The target is an SRPBCC family protein from Chloroflexota.

Target sequence: MATLSGTTLINKPVDMVFSFITNAENHKAWQPMLKEAKVTPPGPIGVGSTYIYTTEVMGRRIETKMQVSRFEQNCLWAFKTIGVPQPVETVYAFQPEANATRLTITMEVPAGAYPAAAEAMIKQQMQKSLEDQGKQLKSILEK

Starting binder sequence: GDENLTEEEKELKRRMERTLKELLRAYDRVMNGEEAEDEDGDDYYYQPPHAIMMLGWRLQKLSQ

In silico complex, binder last:
Amino acid sequence: MATLSGTTLINKPVDMVFSFITNAENHKAWQPMLKEAKVTPPGPIGVGSTYIYTTEVMGRRIETKMQVSRFEQNCLWAFKTIGVPQPVETVYAFQPEANATRLTITMEVPAGAYPAAAEAMIKQQMQKSLEDQGKQLKSILEK
Amino acid sequence: GDENLTEEEKELKRRMERTLKELLRAYDRVMNGEEAEDEDGDDYYYQPPHAIMMLGWRLQKLSQ
Repeated sequence: MATLSGTTLINKPVDMVFSFITNAENHKAWQPMLKEAKVTPPGPIGVGSTYIYTTEVMGRRIETKMQVSRFEQNCLWAFKTIGVPQPVETVYAFQPEANATRLTITMEVPAGAYPAAAEAMIKQQMQKSLEDQGKQLKSILEK
Repeated sequence: GDENLTEEEKELKRRMERTLKELLRAYDRVMNGEEAEDEDGDDYYYQPPHAIMMLGWRLQKLSQ
């Protein structure tokens, strides 16, 4: 089990940051390579809601399904990949700091999730991608 | 372009491209049901799609 984590301070109120990030309609603005994001069932996000991403990488379409596992309004949004033998859990934690929000994104990656010869490089690049996502979110939200 | 990359960054880019191609082939096998033809006990699913997405973005940034 390996933990990847990135923290970003966003100079906006927690309710604004939380609502932007959890709304699938906004995900194309800051998620890498995302072509389409859907939520099922329709309606408010809660535990059991499923995000279905369609991504295009190197000319190939990839579908990712992730189910919300924990949801606390303005505080926590967590989800796991589903339909895979080694799910990856991602947690977005939102902590208000005065009129700003400290956003922490954490991914728990099970051992053996990737080819052994490339695992260290994959994890390193995933860590950098988390950091880049935080910077992108800060830039978008503070605009 | 690549002119702004160190030799170390160029090698990383090549390695990421190779790895992504391998992950994409594995993803296709899983999505097409071909994994069941593997007799060697490689019945695990390596490639959670999130890694492909995140590495793809990293590769794109190195190519800018």

All structures and binding changes described here are computational predictions, not experimental observations.

## Variant 1

True or false: the variant with M16→Y and I52→V binds less tightly than its parent sequence, the starting binder.

Result: True, it is predicted to bind less tightly. In the binder's first helix, Y16 keeps the methionine's contacts with target M121 and Q125 and adds a hydrogen bond to Q125. In the second helix, the shorter V52 still touches target V57 but no longer reaches I62. Lost packing may outweigh the new bond.

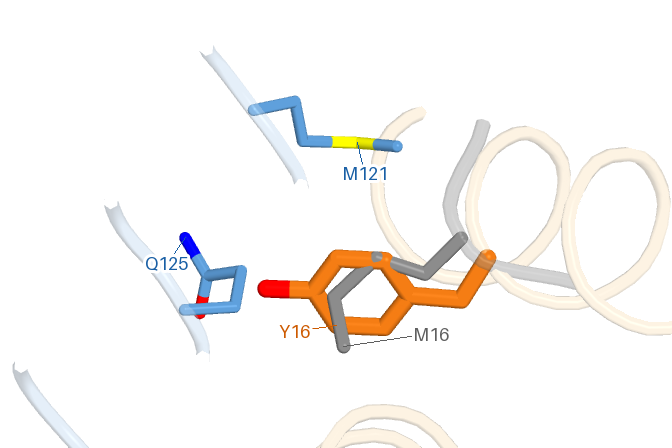
M16→Y beside target M121 and Q125, with the old side chain gray, the new one orange and target residues blue. Throughout, dashed lines are the polar contacts of just the one model drawn; the text counts only contacts that most of the models share.

## Variant 2

Imagine a binder that differs from the parent sequence only by Y45→K, L55→F and R58→K. How would its affinity compare?

Result: Predicted affinity is lower. In the binder's loop, K45 trades target P85 for Q86 and a backbone hydrogen bond with G112. In the second helix, F55 adds contact with target M121, while K58 keeps the salt bridge to target D132 but lacks arginine's hydrogen bond to Q125. No single cause stands out.

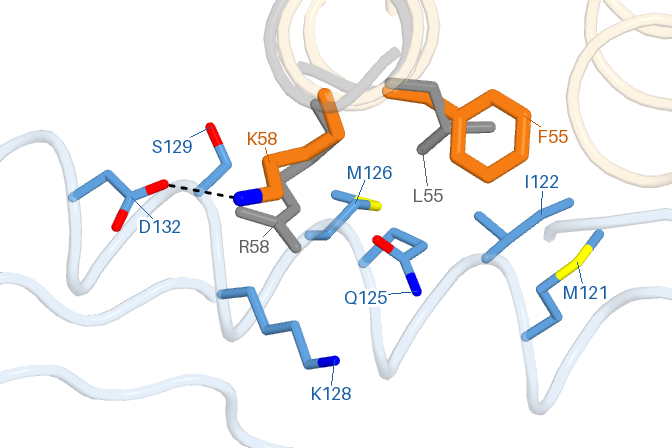
R58→K and L55→F near target M121, Q125 and D132.

## Variant 3

Do R15→E, L23→M and A51→I together push the binder's affinity up or down?

Result: Up, according to the prediction. Where A51 touched only target Y114, the larger isoleucine reaches V88, P110 and M126, plausibly filling a hydrophobic space. In the first helix, position 23 shifts from target P115 to I122, and E15 stays against target M121 while losing arginine's hydrogen bond to the A117 backbone. The three share the credit, and this variant becomes the parent sequence.

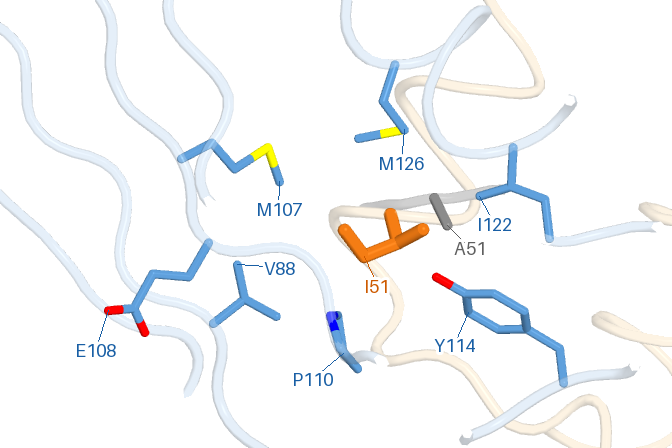
A51→I among target V88, P110, Y114 and M126.

## Variant 4

Do Y46→I and M53→F reduce how well the binder holds onto the target?

Result: Yes, the modelled hold is reduced. The binder's Y46 hydrogen-bonds to the backbone of target P85 and lies against P85 and Q86; isoleucine keeps only the P85 packing. F53 retains target T55 but exchanges target Y53 for Q31 and M33, so its rigid ring may fit differently from flexible methionine. The parent sequence stays.

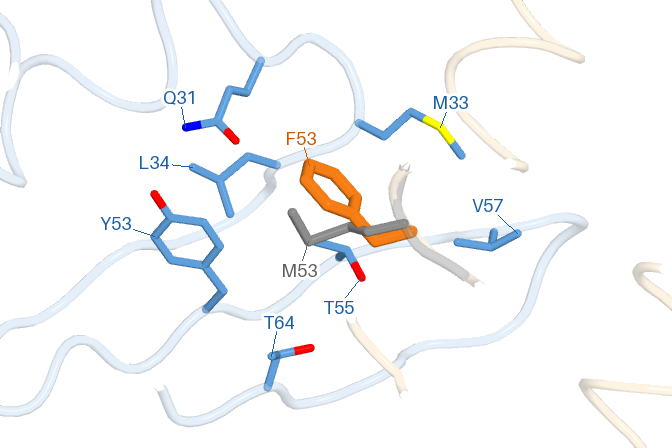
M53→F near target Q31, M33, Y53 and T55.

## Variant 5

True or false: the variant with Q47→L, H50→W and L55→N binds less tightly than the parent sequence.

Result: True, weaker binding is predicted. The binder's L55 nestles against target I122, Q125 and M126, which polar asparagine hardly reaches. That loss may outweigh the additions: L47 gains target A113, and W50 trades target M66 for T81 and V88.

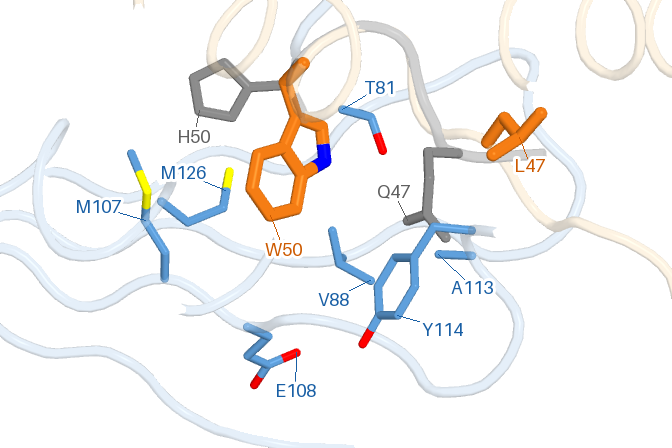
H50→W and Q47→L near target T81, V88, A113 and Y114.

## Variant 6

Suppose the parent sequence receives L24→E, I52→W and W57→V. How would the affinity compare?

Result: It is predicted to be far lower. E24 forms a salt bridge with target R60 but gives up leucine's contacts with target M58 and I62. W52 adds bulk without finding new partners. Valine at binder position 57 keeps target P32 and gains M33, but loses W30, Q31 and Q133. The salt bridge seems a poor return for this much packing.

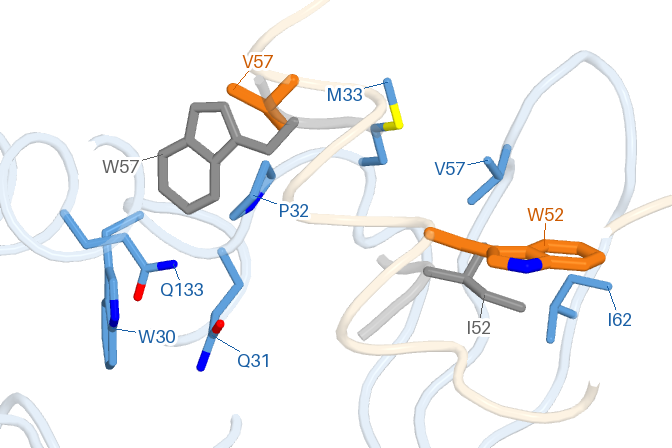
W57→V and I52→W near target W30, P32, V57 and I62.

## Variant 7

Which way do H50→D and M53→V move the affinity?

Result: Up, in the model. H50 touched target M66 and M107, whereas D50 sits against T81 and V88 and hydrogen-bonds to T81, whose hydroxyl suits a carboxylate. Compact V53 keeps target T55 and trades target Y53 for P32. Smaller side chains may seat the start of the second helix better. Both substitutions pass into the new parent sequence.

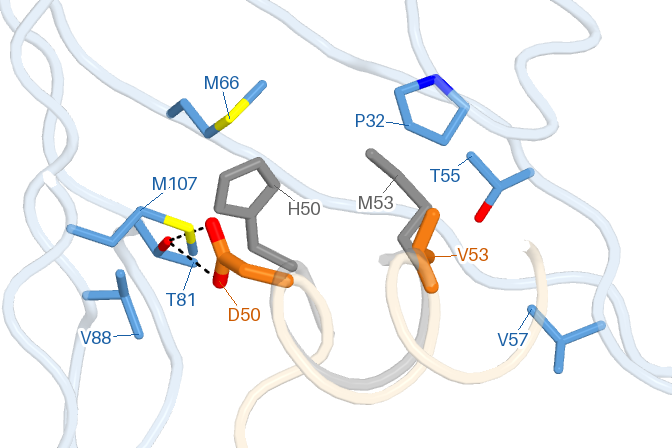
H50→D and M53→V near target P32, T55, T81 and V88.

## Variant 8

Is the binder's hold loosened by K21→G and R58→H?

Result: Yes, the predicted hold is looser. G21 loses most of lysine's contact with target M58, and glycine tends to destabilize helices. H58 replaces the salt bridge to target D132 with a hydrogen bond and loses Q125. Relief from the like charge of target K128 apparently does not compensate.

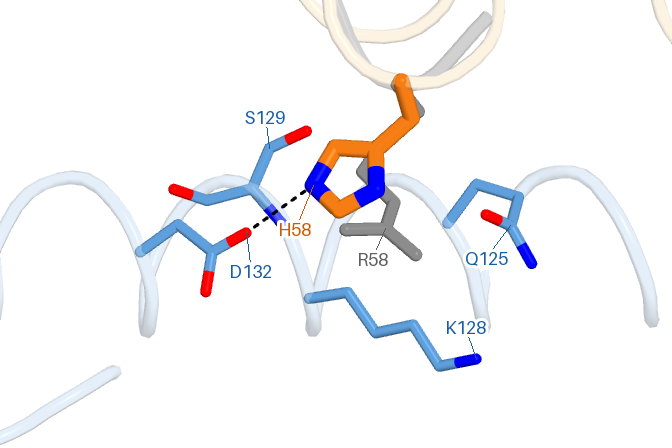
R58→H beside target Q125, K128, S129 and D132.

## Variant 9

True or false: the variant with M23→R and L24→F binds less tightly than the parent sequence.

Result: True, and the predicted drop is large. R23 leaves target I122 for P115, bringing a charge to a nonpolar area. F24 adds target V57 and I62, but the binder's neighboring Y27 loses I62, so the new ring may displace existing packing.

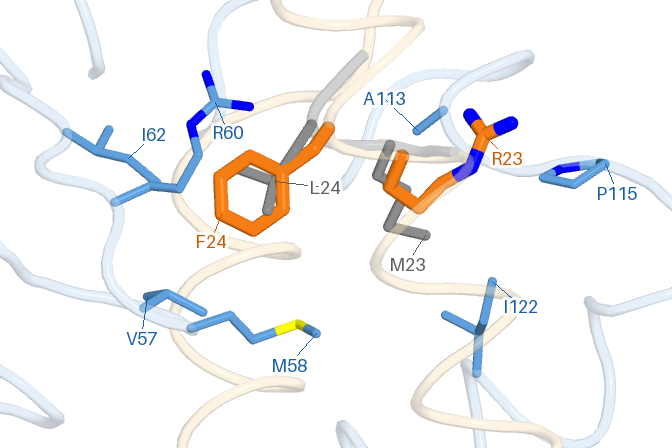
L24→F and M23→R near target V57, I62, P115 and I122.

## Variant 10

Picture the parent sequence with Y46→W, R58→A and Q60→R. What happens to its affinity?

Result: The computed affinity falls sharply. W46 stays against target P85 and Q86 but loses the backbone hydrogen bond. A58 is too short for arginine's bonds to target Q125 and D132. Near the binder's end, arginine at position 60 presses on target M33, which glutamine only grazed. Any of these could contribute.

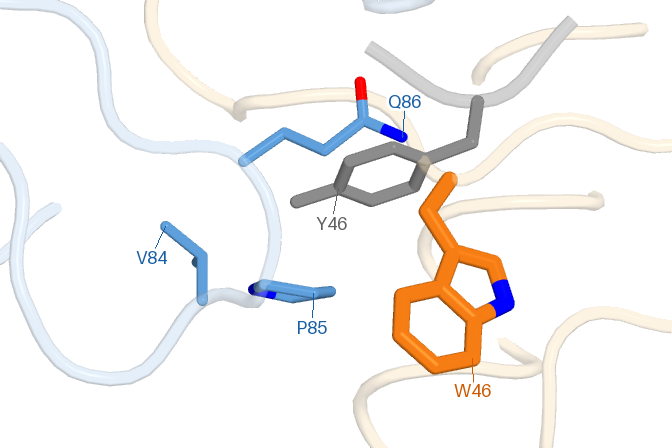
Y46→W beside target V84, P85 and Q86.

## Variant 11

Would you expect D50→H, V53→T and R58→A to raise or lower the affinity?

Result: They lower it, in the prediction. H50 gains target M107 but loses the hydrogen bond to T81. T53 keeps valine's contacts and adds a hydrogen bond to target T55, while A58 again drops the bonds to target Q125 and D132. One new polar contact does not appear to offset those removed.

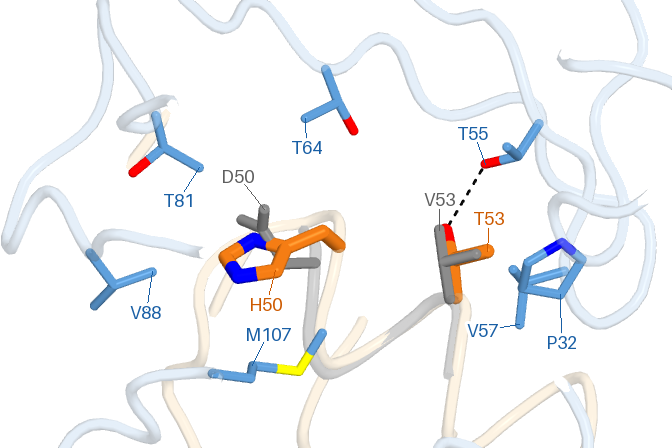
D50→H and V53→T near target T55, T81 and M107.

## Variant 12

Do Y46→W, Q47→S and R58→A weaken the binder's grip?

Result: No, the predicted grip is about the same, and the parent sequence stays. W46 lies against target V84, P85 and Q86. S47 exchanges packing against target Y114 for a hydrogen bond to the A113 backbone, and A58 again makes little contact.

This variant shares two substitutions with variant 10, so the binder's Y46 and R58 are not indispensable. Either Q47→S compensates here, Q60→R is costly there, or both.

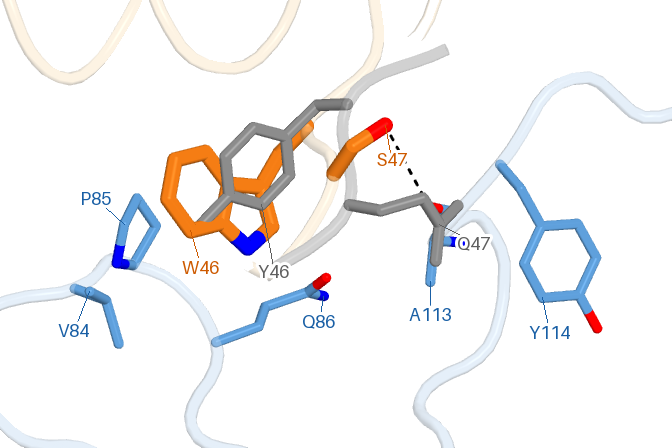
Y46→W and Q47→S near target V84, P85, A113 and Y114.

## Variant 13

True or false: the variant with L12→V, E15→D and Q60→M binds less tightly than the parent sequence.

Result: True, it is predicted to bind much less tightly. Both first-helix substitutions shorten side chains that touch target M121: V12 loses it and D15 barely reaches it. Valine and aspartate also favor helices less than the residues they replace. M60 gains contact with target P32, apparently too little to compensate.

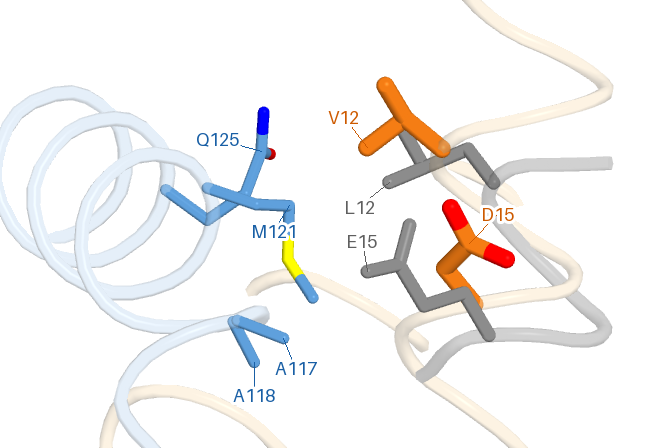
L12→V and E15→D near target M121 and Q125.

## Variant 14

Imagine changing the parent sequence only by E15→Y and L59→R. How would the affinity compare?

Result: It is predicted to be far lower. In the parent sequence, E15 touches target M121 and L59 touches target M58. The variant's position on the target cannot be modelled with confidence, so its contacts offer no explanation.

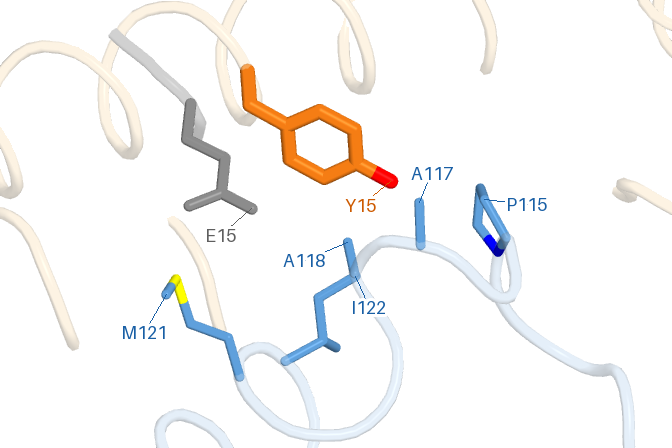
E15→Y near target A117, A118 and M121, in an uncertain placement.

## Variant 15

Do E15→L and K61→M push the affinity up or down?

Result: Down, by a large predicted margin. L15 touches target M121 just as glutamate does, while M61 largely loses lysine's contact with acidic target D132. Both substitutions remove a surface charge, but the contacts do not readily explain so large a drop.

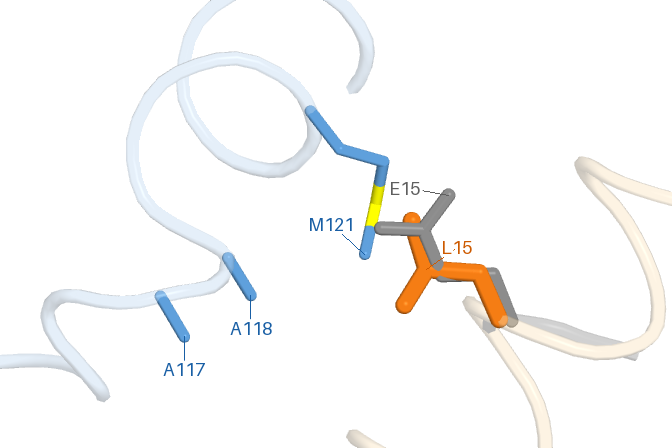
E15→L beside target A117, A118 and M121.

## Variant 16

Does the binder hold on less well with E17→D, L24→A and Y44→F?

Result: Yes, the modelled hold is reduced. The shorter D17 and A24 both withdraw from target M58, and the binder's L59 loses it too. In the loop, F44 preserves tyrosine's contact with target P115. Uncovering the target's hydrophobic M58 is the likelier cost.

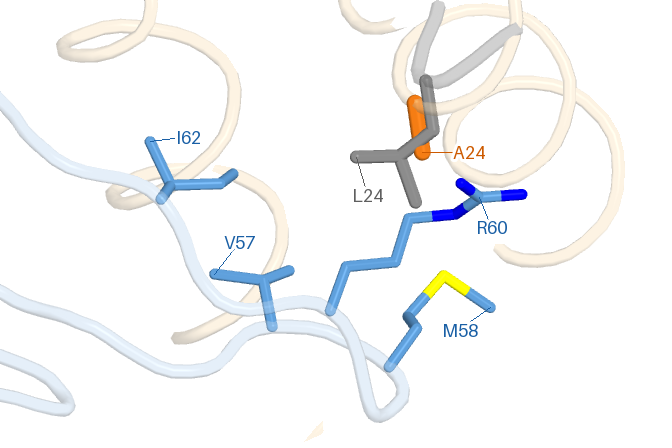
L24→A near target V57, M58, R60 and I62.

## Variant 17

True or false: the variant with Y45→F, D50→H and W57→P binds less tightly than the parent sequence.

Result: True, weaker binding is predicted. F45 no longer rests steadily on target P115, and H50 again lacks the hydrogen bond to target T81. P57 keeps only target M33 out of tryptophan's P32, M33, D132 and Q133. Proline, having no backbone NH, may also disturb the second helix.

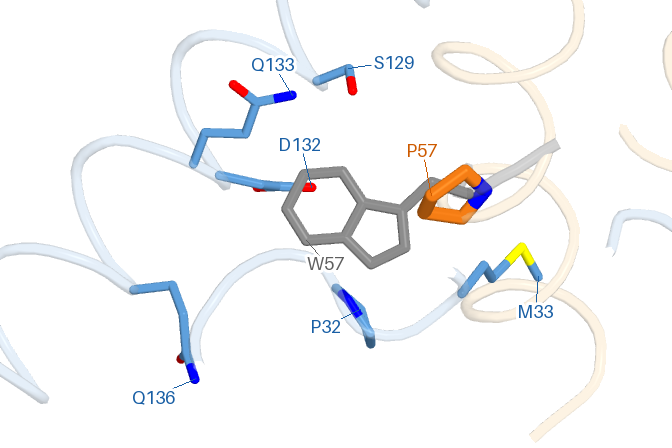
W57→P near target P32, M33, D132 and Q133.

## Variant 18

Consider a binder that differs from the parent sequence only by Y44→M and W57→E. How would its affinity compare?

Result: Predicted affinity is roughly unchanged, and neither substitution is kept. M44 moves from target P115 to A113. E57 retains target P32 and M33 while losing D132 and Q133. Tryptophan therefore seems replaceable, which cautions against blaming its loss alone for variants 6 and 17.

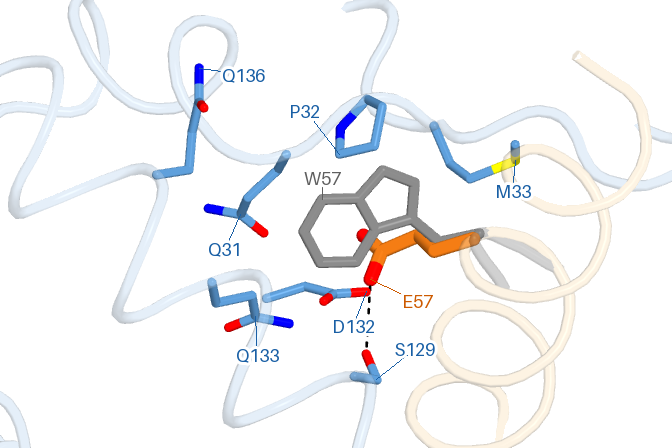
W57→E near target P32, M33, D132 and Q133.

## Variant 19

In which direction do M31→L and M54→L shift the affinity?

Result: Down, the prediction says. In the first helix, L31 loses methionine's contact with target V84. In the second, L54 keeps target M107, M126 and S129 and gains P32, but loses L130. Unbranched methionine may reach places that leucine cannot.

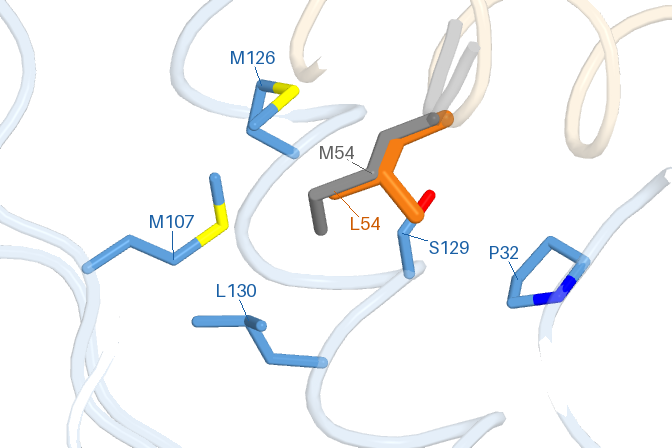
M54→L among target P32, M107, M126, S129 and L130.

## What this target favors

The best design is variant 7, which carries R15→E, L23→M, H50→D, A51→I and M53→V and is predicted to bind far better than the starting binder.

Final sequence: GDENLTEEEKELKREMERTLKEMLRAYDRVMNGEEAEDEDGDDYYYQPPDIIVMLGWRLQKLSQ

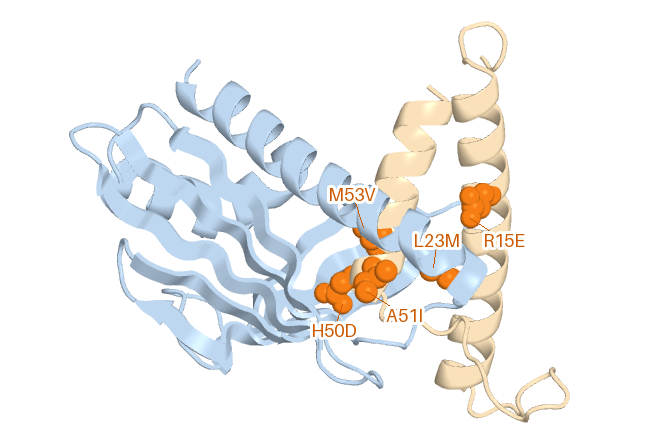
The final complex, with the target pale blue, the binder pale orange and side chains that differ from the start as orange spheres.

Every variant combines substitutions, so preferences at single positions are inferences. In the binder's second helix, the predictions favor a hydrophobic center: I51 against target V109, Y114 and M126, M54 reaching target M107 and L130, and L55 against target I122 and M126. Beside these, they favor a short hydrogen-bond acceptor at position 50 for target T81, a compact side chain at 53 and isoleucine at 52.

Along the first helix, they favor side chains long enough to cover the target's exposed hydrophobic residues. L12, E15 and M16 meet target M121, and M23 meets I122. E17, L20, K21 and L24 surround target M58, and M31 reaches V84. In the loop, the binder's Y46 supplies a ring and a hydrogen bond at target P85, while in the second helix R58 pairs with target D132. Those two positions, along with 44, 47 and 57, tolerate change in some combinations.

The predictions argue against shortening side chains around target M121 and M58, putting charge at binder position 23 or 24 or a small polar residue at 55, adding rings at 24, 52 or 53, and placing glycine or proline within the helices. They favor preserving close nonpolar packing over trading it for an extra hydrogen bond or salt bridge.